The surface that the binder covered was mainly a stretch of β-sheet and an adjoining loop on a DUF1488 domain-containing protein from Burkholderiaceae. It presented aromatic and aliphatic side chains interspersed with histidines, lysines and glutamates. The binder was a minibinder of 92 residues. All structures and effects on binding described here came from computation, and none was measured.

Target sequence: MADTIEGIWVVHLDGHEAVKFGIKVDSVHHFCVVSKKVLHELSPSGGHKSDLVQEFEQHRELIYEKAAAAIRGGLRGEPLQLNAEVFAS

Starting binder sequence: SARELHVREVAEIFKGMEGRRFSSRHERKMDRAWRAFWKIEDEPLSKAEMRRELEILRRNLGEVLEVEDRDLAREFRRVYRRTGLRALREAQ

Modelled complex:
């Protein structure tokens, strides 16, 4: 389960920064993106706002669990969009 | 196995790219490179299929590296040659 996230880098989507990463769920690889806005919502008490990758890493396990659950629940897309609703449950 | 060893060497190249900021064009190349690498890593490819995926990996990852990190590009060229030979020997 740990270390099934591969390739973490910063991308620009529609003028906004996001983190793109690979995930392997049930032996299938997917690309996912999580926006800067969503990452900040996971850490409202003040992570390092200028370092999105560190903020991602602080929540790596949560991101994996929510992304895997969403994928198993039928989330589709290339890349998969991990919006705030994915993390609300 | 020898497959696991050469996959690790390429994985270290990808790891050297972690945290980087990419243009849309380079991000697209990274996508293609990762998909090729995943097939090389996980699928029982024929020799023809392996040659194709290795070429996709070489072209796409290599082109990004030559712009982003000359030292890592040099290391990738060294690792790629060794990895490609091993992968082709083990392909079906």
């Amino acid at each position: 389960m740990a270390d099934t996230i591969e390739g973490i880098w910063v991308v620009h989507l529609d003028g906004h920064e996001a983190v793109k990463f690979g995930i392997k769920v049930d032996s299938v690889h997917h690309f996912c993106v999580v926006s800067k806005k969503v990452l900040h919502e996971l850490s409202p008490s003040g992570g390092h706002k200028s370092d999105l990758v560190q903020e991602f890493e602080q929540h790596r396990e949560l991101i994996y669990e929510k992304a895997a659950a969403a994928i198993r629940g039928g989330l589709r897309g290339e890349p998969l969009q991990l919006n705030a609703e994915v993390f609300a449950s | 196995s020898a497959r696991e060893l050469h996959v690790r060497e390429v994985a270290e190249i990808f790891k050297g790219m972690e945290g980087r900021r990419f243009s849309s064009r380079h991000e697209r190349k990274m996508d293609r490179a990762w998909r090729a690498f995943w097939k090389i890593e996980d699928e029982p490819l024929s020799k023809a299929e392996m040659r194709r995926e290795l070429e996709i990996l070489r072209r796409n990852l290599g082109e990004v590296l030559e712009v982003e990190d000359r030292d890592l590009a040099r290391e990738f060229r060294r690792v790629y040659r060794r990895t490609g030979l091993r992968a082709l020997r083990e392909a079906q």

In the starting model, a binder loop running through Gly19 to Phe22 lay alongside target Ile8, Trp9 and Val10, joined to that segment by backbone hydrogen bonds. The binder's second helix, between Glu27 and Asp42, crossed the sheet over target Lys20, Phe31 and His29. Each variant was made from the working design, the best sequence up to that point, and was compared with it.

When W38T was introduced into the binder, binding was predicted to weaken greatly. Trp38, in the second helix, had covered target Gly22, His29 and Phe31 and formed a hydrogen bond with target Glu6. Threonine reached only His29. Binder Trp34 picked up contacts with target Gly22 and His29 but left Gly7 and Trp9. Because glycine has no side chain, Gly22 probably left a hollow in the sheet that an indole ring could fill and threonine could not. The starting sequence remained the working design.

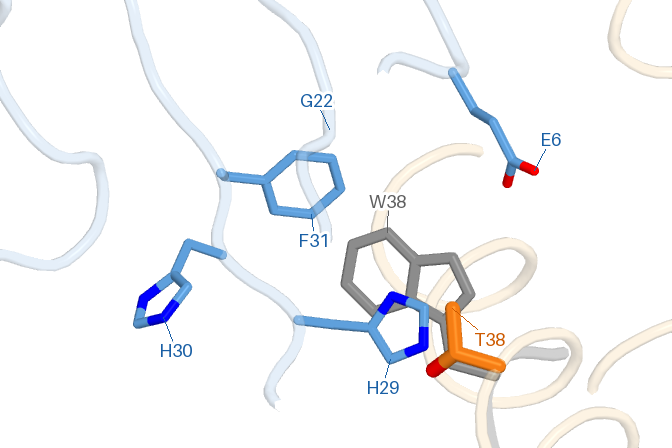
W38T is shown with target Glu6, Gly22, His29 and Phe31, with the old side chain in gray, the new one in orange and target residues in blue. Dashes in these pictures mark polar contacts in a single prediction; the text follows the consensus of the predictions, so the two can differ.

The predicted affinity class for E18L was compromised. Glu18, in the binder loop, had only grazed target Gly7 and Ile8, whereas leucine settled against both. Elsewhere, binder Met30 lost its contact with target Trp9. The added packing in the loop may have been too little to offset that loss, and the substitution was not kept.

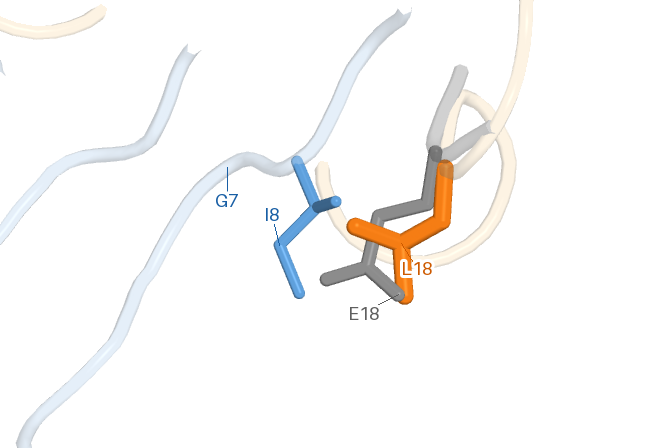
E18L is shown beside target Gly7 and Ile8.

For the W38L variant, the interface was predicted to bind far worse. The binder could not be placed reliably on the target, so no new contacts could be described. Leucine is hydrophobic, but it lacks the broad ring that had spanned target Gly22, His29 and Phe31, and its side chain cannot donate a hydrogen bond to Glu6. Hydrophobic character alone appeared insufficient here, and Trp38 stayed.

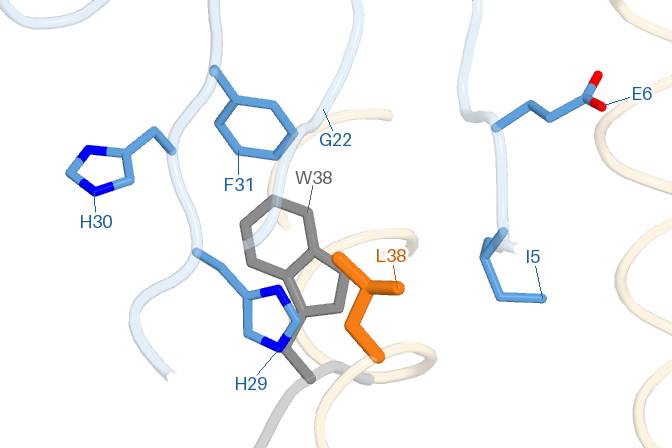
W38L is shown among target Ile5, Glu6, Gly22, His29 and Phe31.

When W34M and Q92N were introduced together, predicted binding improved. Trp34, one helical turn from Trp38, had touched target Glu6, Gly7, Trp9 and Phe31. Methionine kept only the aromatic partners, Trp9 and Phe31, while binder Trp38 gained a hydrogen bond to target His29. A slimmer, flexible side chain may have allowed its large neighbor to seat better. Residue 92, at the binder's C-terminus, made no lasting target contact as either glutamine or asparagine, but the effects of the two substitutions were not separated. Both entered the working design.

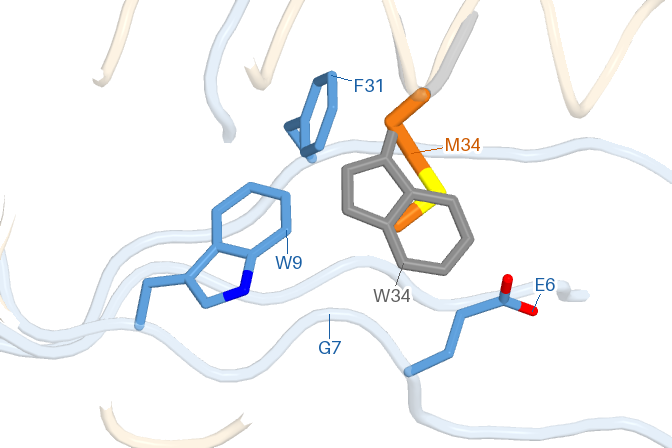
W34M is shown with target Glu6, Gly7, Trp9 and Phe31.

Predicted affinity for R20V with W38V was severely compromised, and the model gave no dependable placement of the binder. Loop residue Arg20 had bonded to target Val10 through its backbone, which valine could in principle also do. Valine at position 38, however, could not offer the indole's reach or its hydrogen bonding to target Glu6 and His29. That explanation agreed with the earlier replacements of Trp38, although a cost from R20V could not be excluded. Neither was kept.

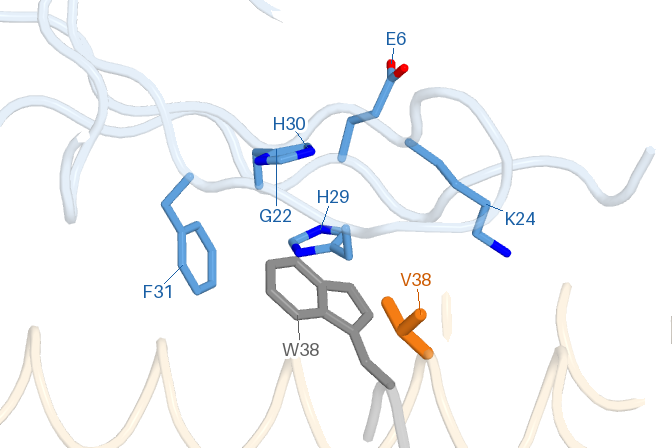
W38V is shown with target Glu6, Gly22, Lys24, His29 and Phe31.

For the variant combining E18I and M34G, the modelled interface bound far worse. Here too the bound arrangement was uncertain. In the working design, Glu18 rested against target Ile8 near the like-charged Glu57, and Met34 lay against target Trp9 and Phe31. Glycine removes such side-chain packing and tends to destabilize a helix, while β-branched isoleucine can restrict a loop. Either might have outweighed any relief of charge repulsion, and the pair was set aside.

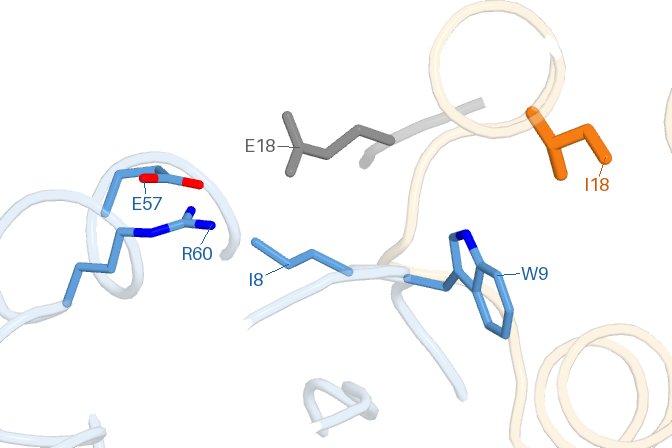
E18I is shown near target Ile8, Trp9, Glu57 and Arg60, with the variant laid onto the earlier design's pose.

With S24A in the binder, binding was predicted to stay about the same. This position, early in the second helix, had no persistent contact with the target as serine or as alanine. The hydroxyl therefore seemed to contribute little to the interface, and the working design kept Ser24.

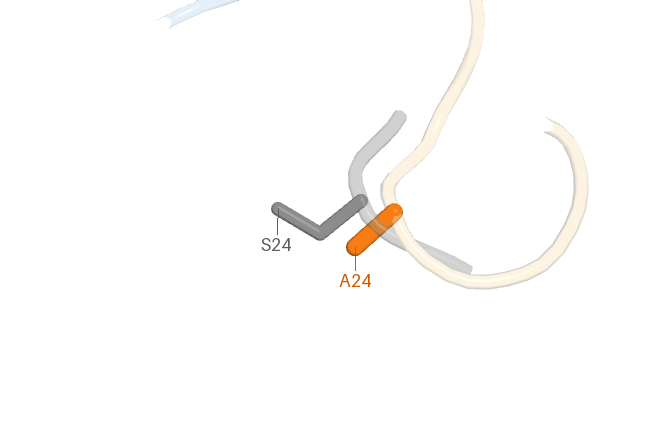
S24A is shown with no target residue close enough to be drawn.

The predicted affinity for F22L was greatly improved. In the working design, loop residue Phe22 lay against target Trp9 and shared a backbone hydrogen bond with Val10. Leucine preserved both interactions, and binder Met34 gained a contact with target Glu6. So small a change in contacts did not account for the size of the gain, though the smaller side chain may have fitted more easily beside Trp9. F22L joined W34M and Q92N in the working design.

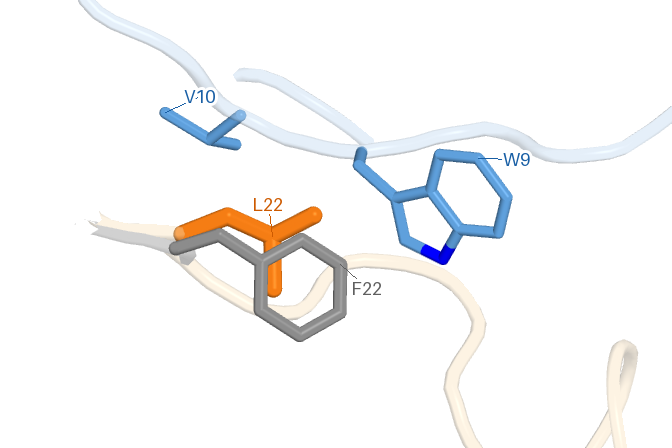
F22L is shown beside target Trp9 and Val10.

For the R35Y and W38S variant, the interface was computed to bind far worse. Tyrosine kept the contact that Arg35 had made from the second helix to target Phe31, and added a hydrogen bond to target Glu78. Serine at position 38 touched only His29 and made none of the tryptophan's hydrogen bonds. The losses extended further: binder Phe14, in the first helix, and Met34 both left target Trp9, and Leu22 lost its backbone bond to Val10. Whatever the tyrosine offered apparently could not replace the indole, and both substitutions were discarded.

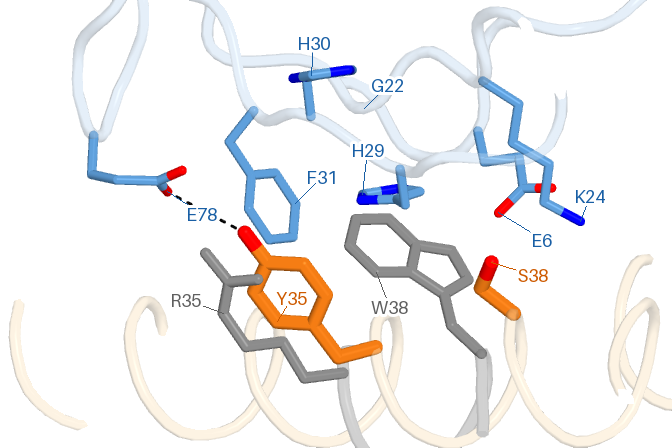
W38S and R35Y are shown with target Glu6, Gly22, His29, Phe31 and Glu78.

When S24A was introduced again, now alongside Leu22, predicted binding was essentially unchanged. Neither serine nor alanine engaged the target steadily, so the position appeared tolerant of this exchange in both backgrounds. Ser24 was retained.

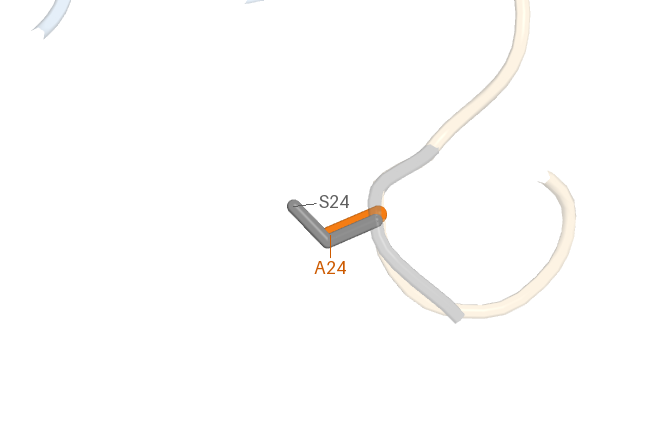
S24A is shown on the binder, with no target residue near enough to appear.

Computed affinity for E41R with D42L, both in the second helix, was severely compromised. Glu41 had sat near the like-charged target Glu6. Arginine formed a salt bridge there, and also lay against target Ile5 and hydrogen-bonded to its backbone. Leucine, however, gave up the salt bridge to target Lys24 and the hydrogen bond to His29 that Asp42 had made. The binder shifted, with Gly19 exchanging its backbone bond to target Ile8 for bonds to Val10 and His12, and Phe14 leaving Trp9. Loss of the aspartate, the pull of the arginine, or both may have drawn the loop out of register. The working design was left as it was.

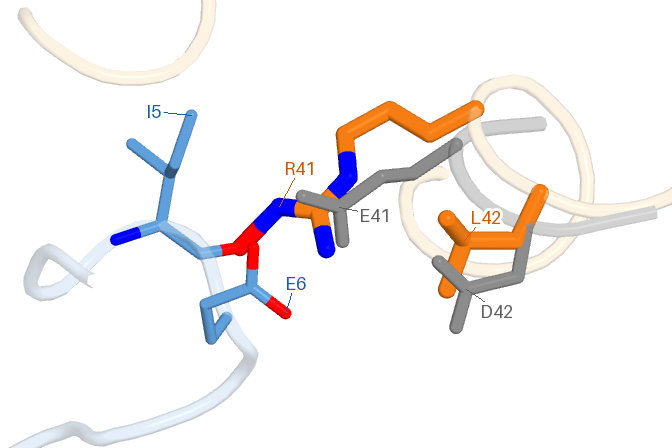
E41R and D42L are shown with target Ile5 and Glu6, with the old binder laid onto the new pose.

For the R21I and D42T variant, the interface was expected to bind far worse. Isoleucine maintained the loop's packing against target Val10 but lost the salt bridge from Arg21 to target Glu17. Threonine lost the bridge from Asp42 to target Lys24 and only brushed His29, while binder Met34 parted from target Glu6. Each substitution removed a charge pair, which suggested that at least one of those pairs mattered. Neither was carried forward.

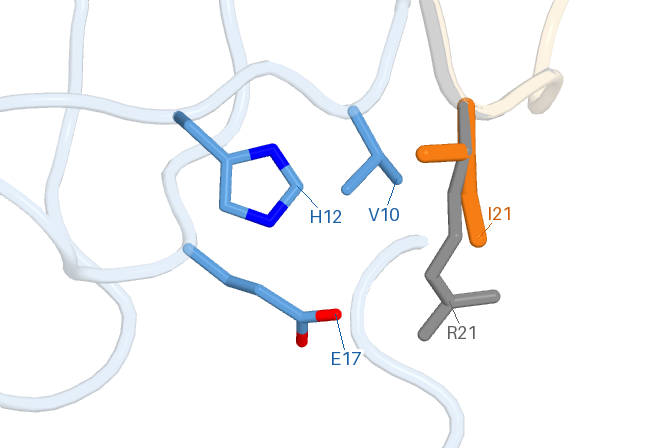
R21I is shown with target Val10, His12 and Glu17.

When L22P was introduced, binding was predicted to weaken sharply. Proline still touched target Trp9, but the backbone hydrogen bond to Val10 disappeared. Packing was also lost between binder Phe14 and target Trp9, and between binder Glu27 and target Lys20. Unlike phenylalanine and leucine, proline has no amide hydrogen to donate, and its ring constrains the main chain, so it probably disrupted the loop's pairing with the target strand. Leu22 stayed.

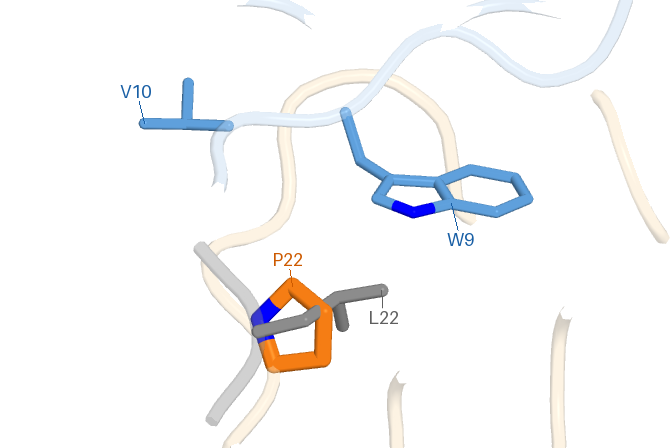
L22P is shown beside target Trp9 and Val10.

The modelled affinity for M30W with W38F was heavily compromised. Tryptophan at position 30 of the second helix contacted target Trp9, as methionine had. Phenylalanine at position 38 lay against target Ile5 and His29, without the former packing on Gly22 and Phe31 or the hydrogen bonds. Binder Arg21, Glu27 and Met34 also lost packing against target Val10, Lys20 and Glu6, respectively. An aromatic ring alone seemed a poor stand-in for Trp38, although the extra bulk at position 30 may have contributed. The pair was rejected.

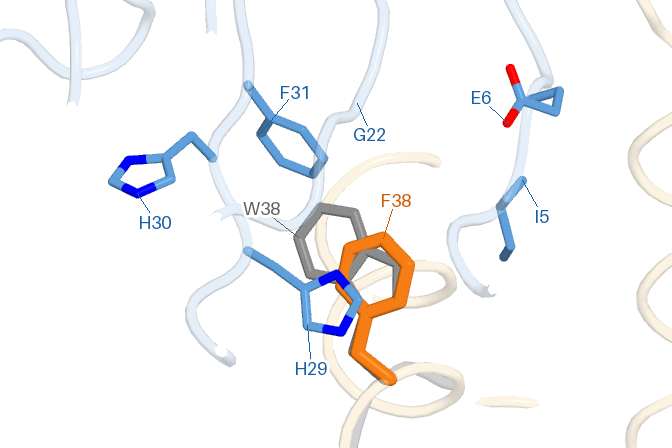
W38F is shown among target Ile5, Glu6, Gly22, His29 and Phe31.

For the E27I and D42E variant, the predicted interface bound worse. Isoleucine kept the packing of Glu27 against target Val11 and Lys20 and added Trp9, but could not form the salt bridge to Lys20. Glutamate at position 42 preserved the polar links to target Lys24 and His29. Among other rearrangements, binder Trp38 lost its hydrogen bond to target Glu6, and Phe14 moved from target Trp9 to Ile5. The missing charge at 27 and the longer side chain at 42 were both plausible causes, and neither substitution was kept.

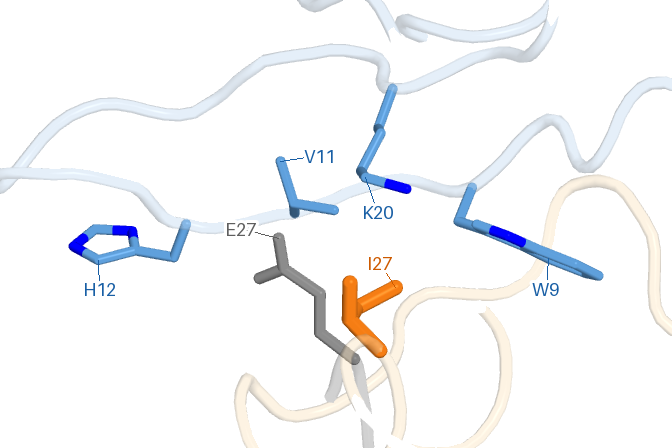
E27I is shown with target Trp9, Val11, His12 and Lys20.

When E27D was introduced alone, computed binding stayed about the same. Aspartate retained the salt bridge to target Lys20 and the contact with Val11, and it gained a hydrogen bond to Trp9 while giving up packing against Lys20. Binder Phe14 left target Trp9, and Met34 traded target Glu6 for Gly7. The gains and losses apparently balanced, with either acid able to reach the lysine. The working design kept Glu27.

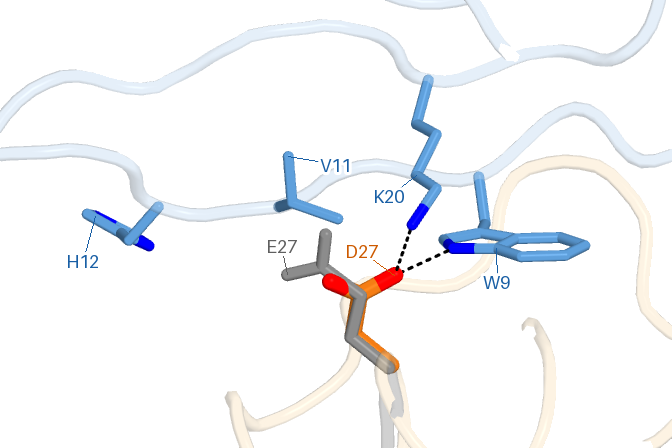
E27D is shown with target Trp9, Val11, His12 and Lys20.

The predicted affinity class for F14A was compromised. Phe14 had reached from the first helix to target Trp9, whereas alanine contacted Ile5. Binder Met34 and Phe37 also met Ile5, and Glu18 gained a salt bridge to target Arg60, but Trp38 lost its hydrogen bond to target Glu6. Since E27D had lost the Phe14 contact with Trp9 without an evident net cost, the phenyl ring may also have helped to position the binder's helices. Phe14 was retained.

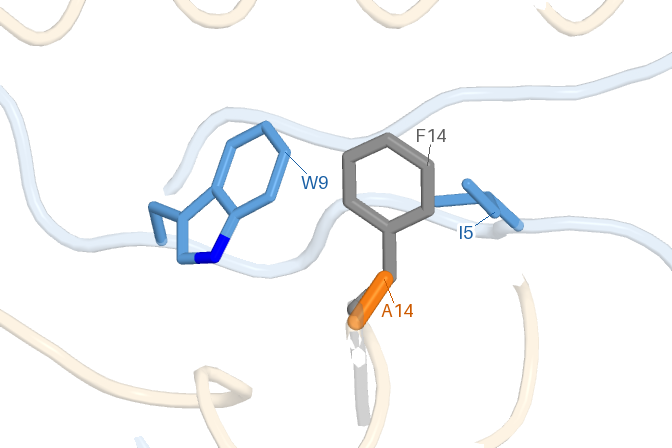
F14A is shown beside target Ile5 and Trp9.

For the D31E variant, the interface was predicted to bind worse. In the second helix, glutamate made the same salt bridge to target Lys20 and the same contact with Phe31 as aspartate. Elsewhere, binder Phe14 left target Trp9, and Glu41 was no longer close to target Glu6. These contacts did not clearly explain the result, though fitting an extra methylene group into the same space may have introduced strain. Asp31 stayed.

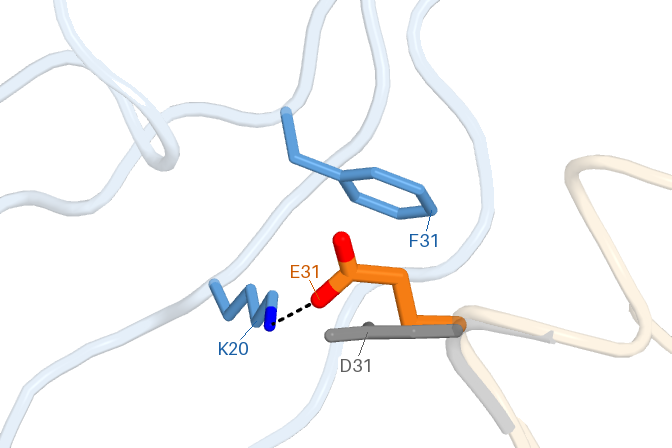
D31E is shown with target Lys20 and Phe31.

The best design overall carried F22L, W34M and Q92N. It was predicted to bind far better than the starting sequence, and its interface was modelled with confidence.

Final binder sequence: SARELHVREVAEIFKGMEGRRLSSRHERKMDRAMRAFWKIEDEPLSKAEMRRELEILRRNLGEVLEVEDRDLAREFRRVYRRTGLRALREAN

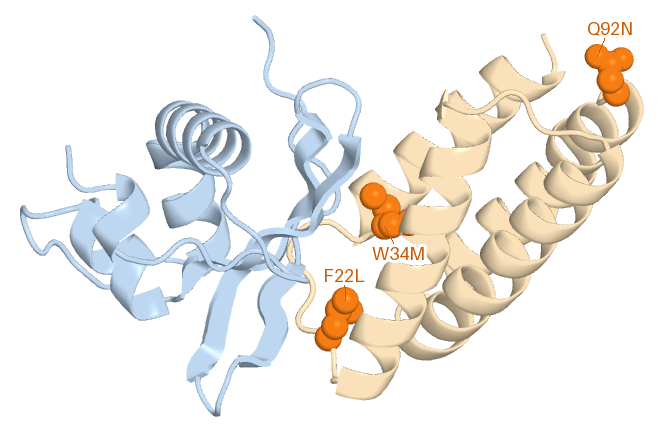
The whole final complex is shown with the target in pale blue, the binder in pale orange and the side chains that differ from the start as orange spheres.

Taken together, the predictions favored a binder that paired its loop backbone with target Ile8 and Val10 and laid a helix across the sheet. The clearest preference was for tryptophan at binder position 38, covering target Gly22, His29 and Phe31 and hydrogen-bonding to Glu6 and His29. Every variant that replaced it was predicted to bind far worse. Around target Trp9, the favored binder residues were hydrophobic but not necessarily large: Phe14, Met30, leucine in preference to phenylalanine at 22, and methionine at 34, the last tested only together with Q92N.

Around this core, the predictions favored complementary charges of suitable length. Target Lys20 was best met by aspartate at binder position 31 and either acid at 27. Binder Arg21 opposite target Glu17, and Asp42 opposite Lys24 and His29, also appeared worth keeping, although that evidence came from paired substitutions. Position 24 accepted serine or alanine. The predictions disfavored proline at 22, alanine at 14, leucine at 18, and the combinations that put glycine at 34 or removed salt bridges, even where a variant gained new contacts in return.